# Mutating a minibinder against a DUF3850 protein

The target was a DUF3850 domain-containing protein from Hyphomicrobiales. Its binding site spanned several strands and the neighbouring loops and helices, mixing hydrophobic side chains, charged groups and accessible backbone. Every binding effect described here, like every structure, was predicted by computation rather than measured.

Target sequence: MERLTSANSQKSSAHSRGEEPRQPLVHRVKSWPHLFEATLSGAKTHDMRRATDRDYQVGDILCLEEFEPGSGAYTGRELKLRITYVTSAEFPCALSGEGLSEGYCILSIKPVASDN

Starting binder, 64 residues: GSFLEEEEDFRDLEQYMMQELFDARMAGISDDVTLAEGRRFLSKNPKYKRLFERFLREWRRRNQ

Structure prediction before any mutation:
């Protein structure tokens, strides 16, 4: 098992004291069908998430679980993606100039190699 | 269906709609169009219809 190299650029430790280095996590989240399909096809390489109670870091795995809101059920499909970059709410939204909504982040993602 | 379960469902809907609005804005689509599509889609499930209307009230307060 390979330990992922720490990505210093995404550590927000200004408020942290005594924190220990952590192992990469797997984050399981709902993904509704048309966004799931866009990610599966490779057309969508980012995922916008609320991060208030989650600590997304570069190197973590984002596992999208496809959820159909009409039926209220998971479809059974999932995708595993590696987080390659985290953009915080302090970066402006390209369309509004007001920035990301508070507590949201944008995760840059790529498919996980299946043999690794 | 408890209060906590309904709040979790609301947060899921809120997160979904925020991502849809973000992506649509990047494509030059107005918020009004995106919100109308969301309402149409989500109104097929009575729970999500109720939660969408709550989302819309809160969204309007924050963005007006």
């Amino acid at each position: 098992m390979e330990r992922l190299t720490s990505a210093n650029s995404q550590k927000s430790s200004a408020h942290s004291r005594g924190e220990e280095p952590r192992q990469p996590l797997v984050h399981r989240v709902k993904s509704w069908p048309h966004l799931f399909e866009a990610t599966l096809s490779g057309a969508k390489t980012h995922d916008m998430r609320r991060a208030t109670d989650r600590d997304y870091q570069v190197g973590d795995i984002l596992c999208l679980e496809e959820f159909e809101p009409g039926s209220g059920a998971y479809t059974g499909r999932e995708l595993k993606l590696r987080i390659t970059y985290v953009t915080s709410a302090e970066f402006p939204c390209a369309l509004s100039g007001e920035g990301l909504s508070e507590g949201y982040c944008i995760l840059s993602i790529k498919p996980v190699a299946s043999d690794n | 269906g408890s209060f906590l379960e309904e709040e979790e469902d609301f947060r899921d809907l809120e997160q979904y709609m925020m991502q849809e609005l973000f992506d649509a804005r990047m494509a030059g689509i107005s918020d009004d169009v995106t919100l109308a599509e969301g309402r149409r889609f989500l109104s097929k499930n009575p729970k999500y219809k109720r939660l969408f209307e709550r989302f819309l009230r809160e969204w309007r307060r924050r963005n007006q």

The first of the binder's three helices initially made most of the contacts, meeting target residues such as Trp32, Leu35, Lys44, Met48 and Arg50. Its other helices rested against target Trp32 and Pro69. Each variant was made from the best design so far and compared with it, and mutations were carried forward only from superior variants.

## 1. Positions 13 and 23

With glutamine in place of Leu13 and leucine in place of Asp23, the binder was far inferior to the starting design by the score. No reliable binding arrangement was predicted. Binder Leu13 had only grazed target Trp32, whereas Asp23 had formed a salt bridge with target Lys44 and a hydrogen bond with target His46. Leucine could supply neither, making that mutation the likelier cause.

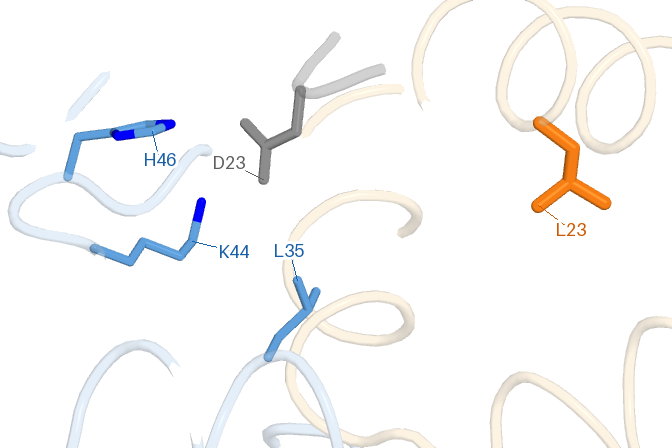
Leucine in place of Asp23, overlaid on the earlier pose near target Leu35, Lys44 and His46, with the old side chain gray, the new one orange and target residues blue. In every panel, a dashed line is a polar contact in that particular model; the text goes by what most predictions agree on, which may be fewer bonds.

## 2. Positions 14, 16 and 26

Tyrosine in place of Glu14, valine in place of Tyr16 and phenylalanine in place of Met26 gave a far inferior score. The binder could not be placed with confidence. Its Glu14 had paired with target Arg50 and its Tyr16 had covered target Trp32 and Leu35, while its Met26 had no stable partner. Removing both a charge and a broad ring probably undermined the first helix's hold.

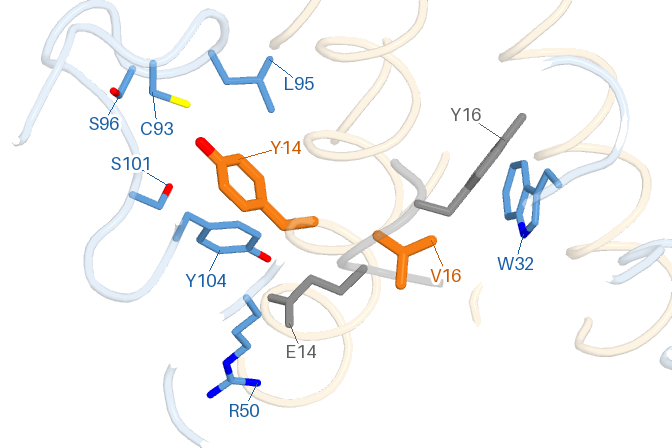
Valine in place of Tyr16 and tyrosine in place of Glu14, with target residues including Trp32, Arg50 and Tyr104.

## 3. Positions 11 and 25

A variant with aspartate in place of Arg11 and tyrosine in place of Arg25 was greatly inferior by the score. Its position on the target was uncertain. Binder Arg11 had merely brushed target Arg50, and binder Arg25 had made no lasting contact, so the contacts did not explain the loss.

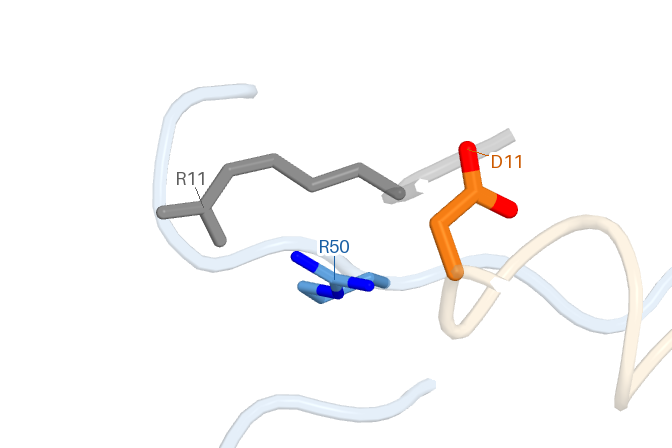
Aspartate in place of Arg11, beside target Arg50.

## 4. Positions 12 and 45

Valine in place of Asp12, together with glutamine in place of Asn45, proved far inferior by the score. No dependable pose emerged. Binder Asp12 had formed a salt bridge with target Lys30, and Asn45, in a binder loop, had hydrogen-bonded to the backbone of target Pro69. Valine removed the charge, and the longer glutamine may have misplaced the amide.

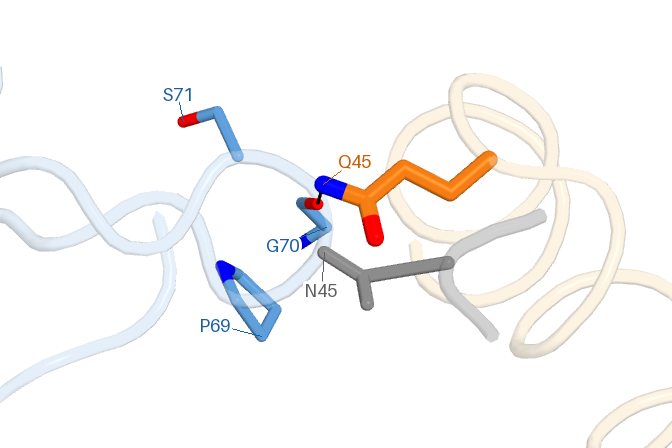
Glutamine in place of Asn45, near target Pro69, Gly70 and Ser71.

## 5. Positions 19 and 24

With alanine in place of Gln19 and valine in place of Ala24, the score was far inferior. The complex could not be modelled confidently. Binder Gln19 had nestled among target Leu35, Lys44, Asp47 and Met48, hydrogen-bonding to Lys44 and the Met48 backbone. Binder Ala24 had no steady contact, so the loss of that amide seemed the better explanation.

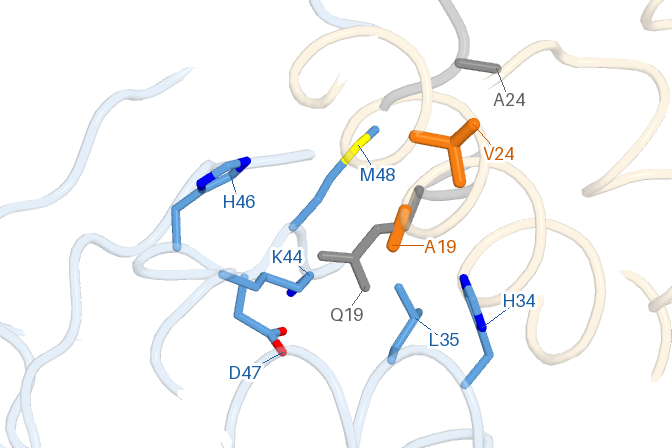
Alanine in place of Gln19 and valine in place of Ala24, with target residues including Leu35, Lys44, Asp47 and Met48.

## 6. Positions 20 and 42

Threonine in place of Glu20 and phenylalanine in place of Leu42 made a variant superior by the score, and it became the best design so far. Binder Glu20 had hydrogen-bonded to target His34 and leaned on target Leu35, which threonine only skimmed. On the binder's second helix, Phe42 kept leucine's contact with target Trp32 but not with Pro69. Aromatic packing may have helped, although the contacts showed no obvious gain.

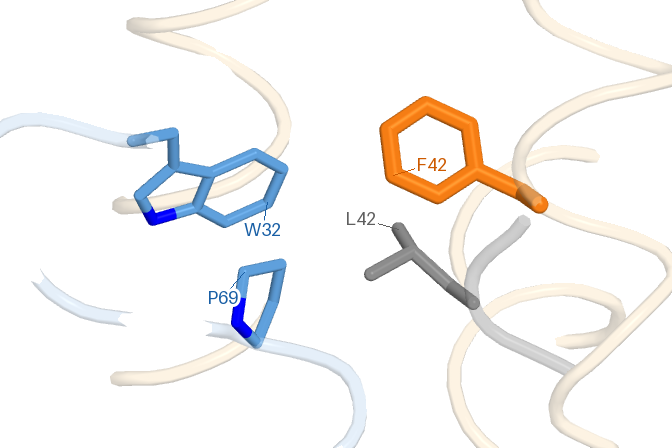
Phenylalanine in place of Leu42, with target Trp32 and Pro69.

## 7. Positions 20 and 45

The variant carrying tyrosine in place of Thr20 and serine in place of Asn45 was inferior by the score. Binder Tyr20 lay against target His34, replacing threonine's faint contact with Leu35. Binder Asn45 had by now only grazed target Gly70, and serine touched that loop just as lightly. Binder Phe41 and Phe42 even gained packing, so the contacts left the decline largely unexplained.

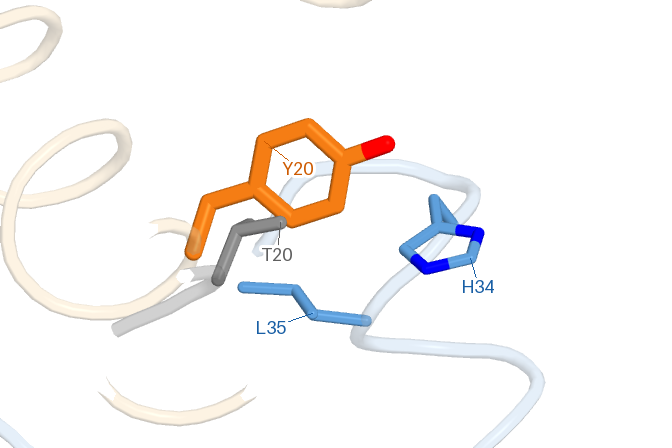
Tyrosine in place of Thr20, beside target His34 and Leu35.

## 8. Positions 16 and 22

Arginine in place of Tyr16 and glutamine in place of Phe22 left the design far inferior by the score. It had no trustworthy pose. Both binder rings had covered largely nonpolar surface, Tyr16 on target Trp32 and Leu35, and Phe22 on target His46, Met48 and Ile106. Besides removing those rings, the mutations may have brought positive charge too near target Lys30 and Arg49.

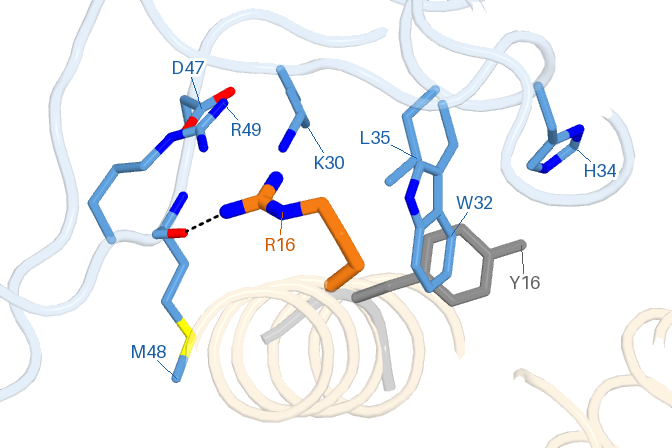
Arginine in place of Tyr16, among target residues including Lys30, Trp32, Leu35 and Arg49.

## 9. Positions 16 and 42

With glutamine in place of Tyr16 and tyrosine in place of Phe42, the variant was superior by the score, and both mutations were kept. Where the old ring had simply packed, binder Gln16 hydrogen-bonded to the backbone of target Lys30 and Trp32 while resting against Ser31 and Trp32. Binder Tyr42 added a hydrogen bond to target Trp32 and reached Pro69, and binder Thr20 gained a bond to target His34. Satisfying these polar groups plausibly helped, though neither mutation was tested alone.

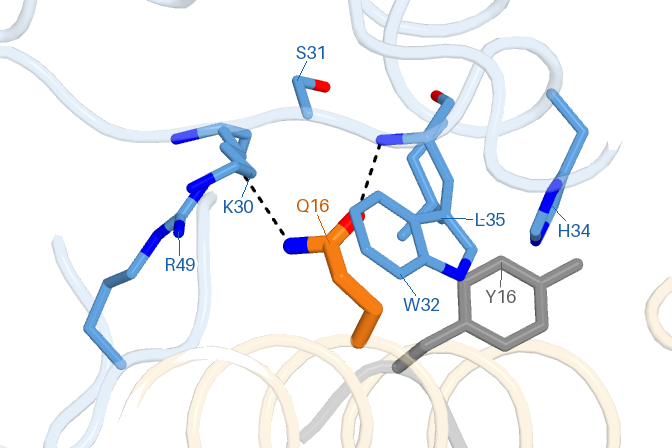
Glutamine in place of Tyr16, with target residues including Lys30, Ser31, Trp32 and Leu35.

## 10. Positions 15, 19 and 48

Isoleucine in place of Gln15, asparagine in place of Gln19 and leucine in place of Tyr48 produced a superior score, and all three were carried forward. The binder shifted on the target. Its Ile15 gave up glutamine's hydrogen bond to the target Arg50 backbone and settled against target Met48, Arg49 and Tyr104. The shorter binder Asn19 preserved the bonds to target Lys44 and the Met48 backbone.

On the binder's third helix, Leu48 retained target Pro69 but left Trp32 and Phe67. Binder Arg11 gained a backbone hydrogen bond with target Arg50 and a salt bridge with Asp53, while binder Asp12 traded its bridge to target Lys30 for a hydrogen bond to Trp32. The benefit may have come from this reseating as a whole.

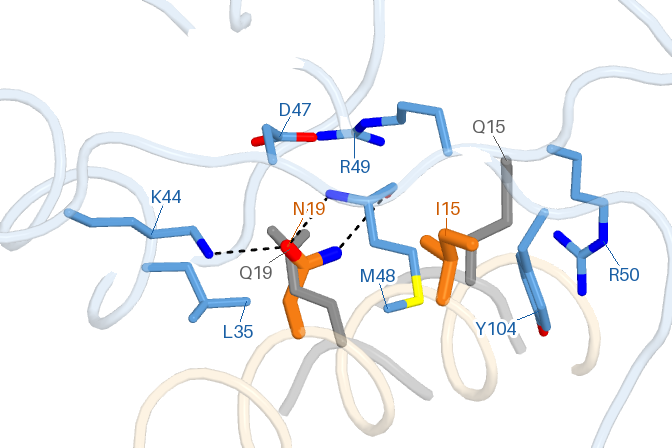
Asparagine in place of Gln19 and isoleucine in place of Gln15, with target residues including Lys44, Met48, Arg49 and Tyr104.

## 11. Positions 5 and 56

Glutamine in place of Glu5, combined with alanine in place of Leu56, was inferior by the score. Neither binder position steadily touched the target before or after. Nevertheless, binder Arg11 lost its bridge to target Asp53, and binder Asn45 lost a bond to the target Gly70 backbone. The effect was presumably indirect, perhaps through looser packing between the binder's helices.

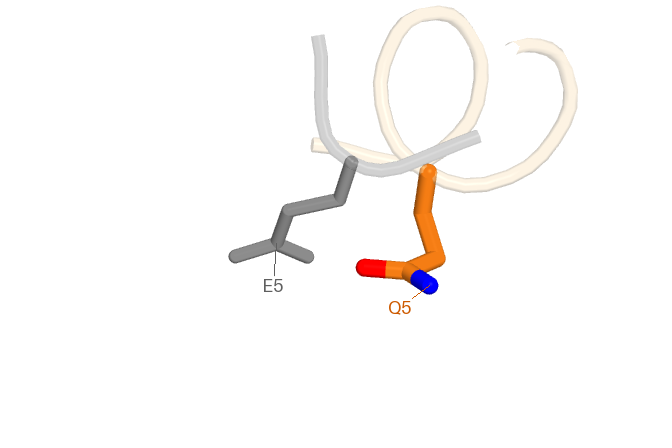
Glutamine in place of Glu5, with no target residue close enough to be drawn.

## 12. Positions 16, 25 and 63

This variant had phenylalanine in place of Gln16, valine in place of Arg25 and tryptophan in place of Asn63, and by the score it was inferior. Binder Phe16 still covered target Trp32 and Leu35 but could not make glutamine's bonds to the backbone. Binder Val25 lost arginine's contact with target Leu95, while binder Trp63 newly reached target Gly99. Together with variant 9, this suggested that an amide suited position 16 better than a ring.

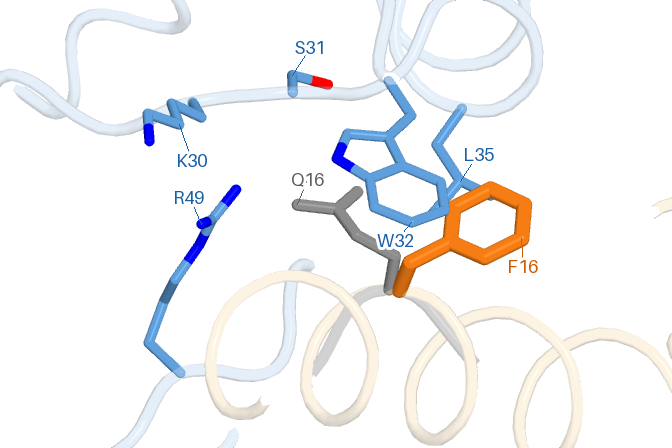
Phenylalanine in place of Gln16, near target Lys30, Ser31, Trp32, Leu35 and Arg49.

## 13. Positions 14, 19 and 48

Arginine in place of Glu14, leucine in place of Asn19 and isoleucine in place of Leu48 were together far inferior by the score. The binder adopted a different pose. Its Arg14 lost the salt bridge to target Arg50, which would be expected to repel it. Its Leu19 lay on target Met48 and Tyr104 without asparagine's hydrogen bonds, and its Ile48 no longer held target Pro69. Any of these losses could have contributed.

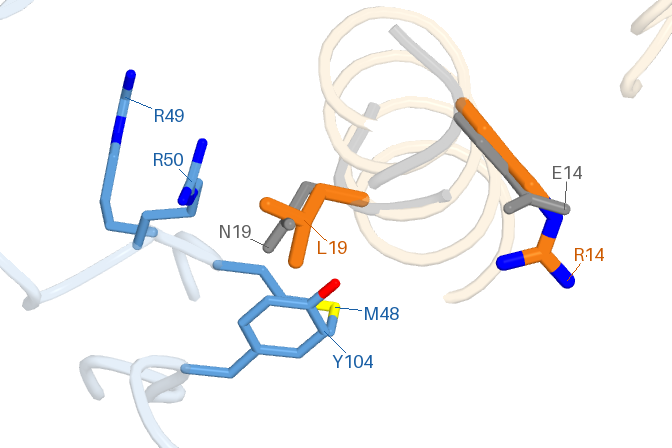
Leucine in place of Asn19 and arginine in place of Glu14, with the old binder overlaid on the new pose beside target Met48, Arg49, Arg50 and Tyr104.

## 14. Positions 12 and 25

With asparagine in place of both Asp12 and Arg25, the score was far inferior to that of the best design so far. Binder Asp12 had touched and hydrogen-bonded to target Trp32, whereas Asn12 only rested against target Lys30. Binder Asn25 lost the contact with target Leu95. A carboxylate may have better suited this spot between an indole and a lysine, but the two effects could not be separated.

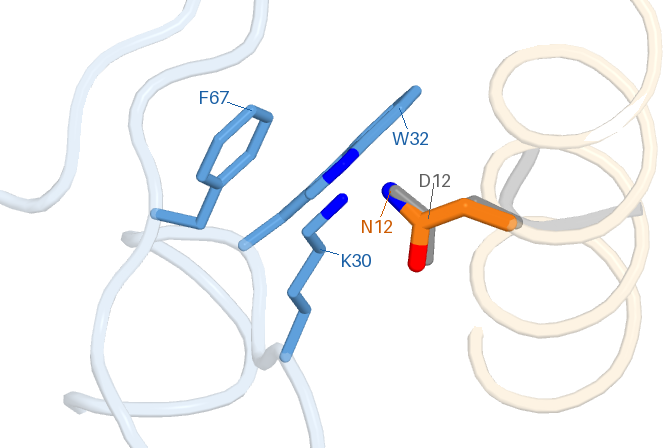
Asparagine in place of Asp12, with target Lys30, Trp32 and Phe67.

## 15. Positions 14 and 15

Phenylalanine in place of Glu14 and leucine in place of Ile15 yielded a greatly inferior score. Binder Phe14 exchanged the salt bridge with target Arg50 for packing against target Leu95 and Leu100. Binder Leu15 kept isoleucine's partners, but binder Arg11 and Asp12 lost their hydrogen bonds to the target. The new hydrophobic contact apparently did not make up for the disrupted polar network.

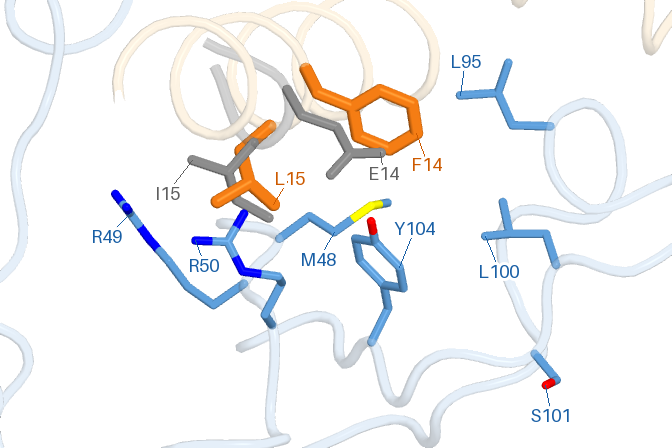
Leucine in place of Ile15 and phenylalanine in place of Glu14, with target residues including Arg50, Leu95, Leu100 and Tyr104.

## 16. Positions 22 and 42

A variant with leucine in place of Phe22 and phenylalanine in place of Tyr42 was superior by the score and became the best design so far. Binder Phe22 had pressed against target His46, Met48 and Ile106, while leucine only brushed the last two. Binder Tyr42 had already lost its hydrogen bond to target Trp32, and phenylalanine preserved the packing, so the hydroxyl may have become dispensable. The contacts did not account for the improvement.

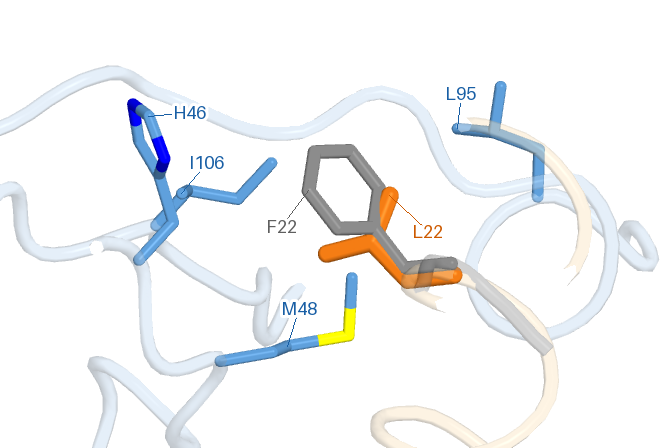
Leucine in place of Phe22, near target His46, Met48, Leu95 and Ile106.

## 17. Positions 19 and 62

Valine in place of both Asn19 and Arg62 made the design far inferior by the score. No convincing placement was found. Binder Arg62 had rested on target Ser96, and binder Asn19 had bonded to target Lys44 and the Met48 backbone. Valine's side chain could form neither bond, and the parallel with variants 5 and 13 pointed to position 19.

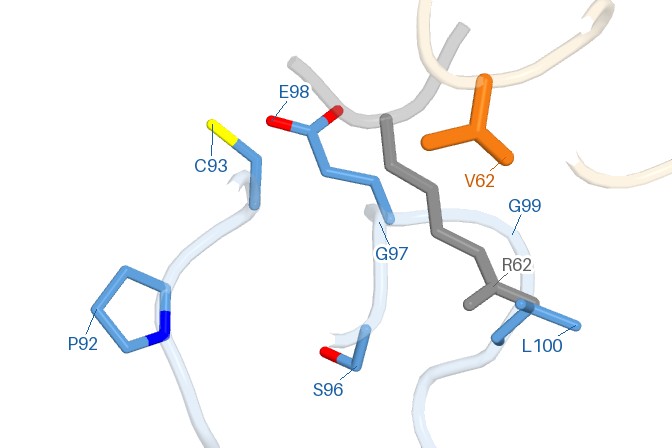
Valine in place of Arg62, with target residues including Pro92, Cys93, Ser96 and Glu98.

## 18. Positions 14 and 25

With leucine in place of Glu14 and aspartate in place of Arg25, the variant was far inferior by the score. Binder Leu14 lost the salt bridge to target Arg50 and scarcely reached Tyr104, while binder Asp25 lacked arginine's contact with target Phe91. Binder Ile15 also came away from target Met48. The missing charge pair was again a likely contributor.

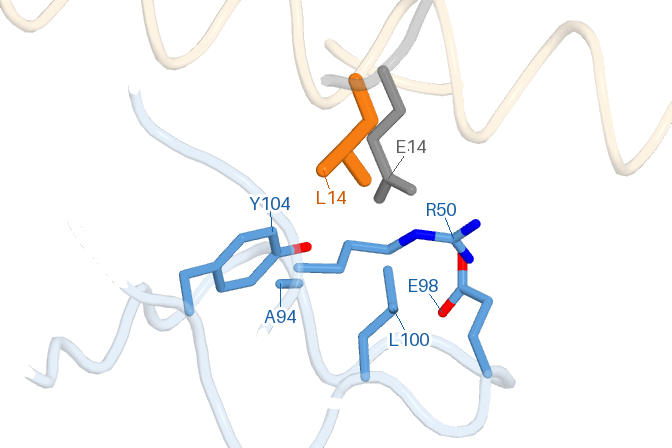
Leucine in place of Glu14, with target residues including Arg50, Leu100 and Tyr104.

## The final design

Variant 16 was the overall best, far superior to the starting design by the score. It differed from the start by Ile15, Gln16, Asn19, Thr20, Leu22, Phe42 and Leu48.

Final sequence: GSFLEEEEDFRDLEIQMMNTLLDARMAGISDDVTLAEGRRFFSKNPKLKRLFERFLREWRRRNQ

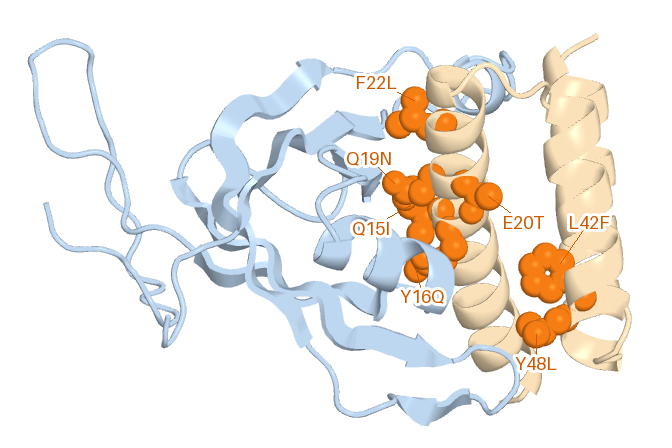
The whole final complex, with the target pale blue, the binder pale orange and side chains that differ from the start as orange spheres.

## What the target wanted from a binder

The predictions favored a first helix that presented amides to the target's backbone: binder Gln16 to target Lys30 and Trp32, and binder Asn19 to target Met48, with a further bond to Lys44. They also favored acidic residues along that helix, with binder Glu14 facing target Arg50, Asp23 facing target Lys44, and Asp12 beside target Lys30 and Trp32. A small polar residue, binder Thr20, sufficed to bond with target His34.

The favored hydrophobic contacts put binder Ile15 and Met18 against target Met48 and Tyr104, an aromatic ring at binder position 42 against target Trp32, and binder Leu48 against target Pro69. At the edge of the site, binder Arg25, Arg61 and Arg62 met target Phe91, Glu98 and Ser96, respectively.

Because every variant combined mutations, these preferences remained inferences. The predictions argued most consistently against a nonpolar side chain at binder position 19 and against replacing binder Glu14, Asp12 or Arg25, although the role of Arg25 was unclear. Extra bulk did not reliably improve predicted binding, and packing appeared to help most when the central hydrogen bonds and salt bridges stayed intact.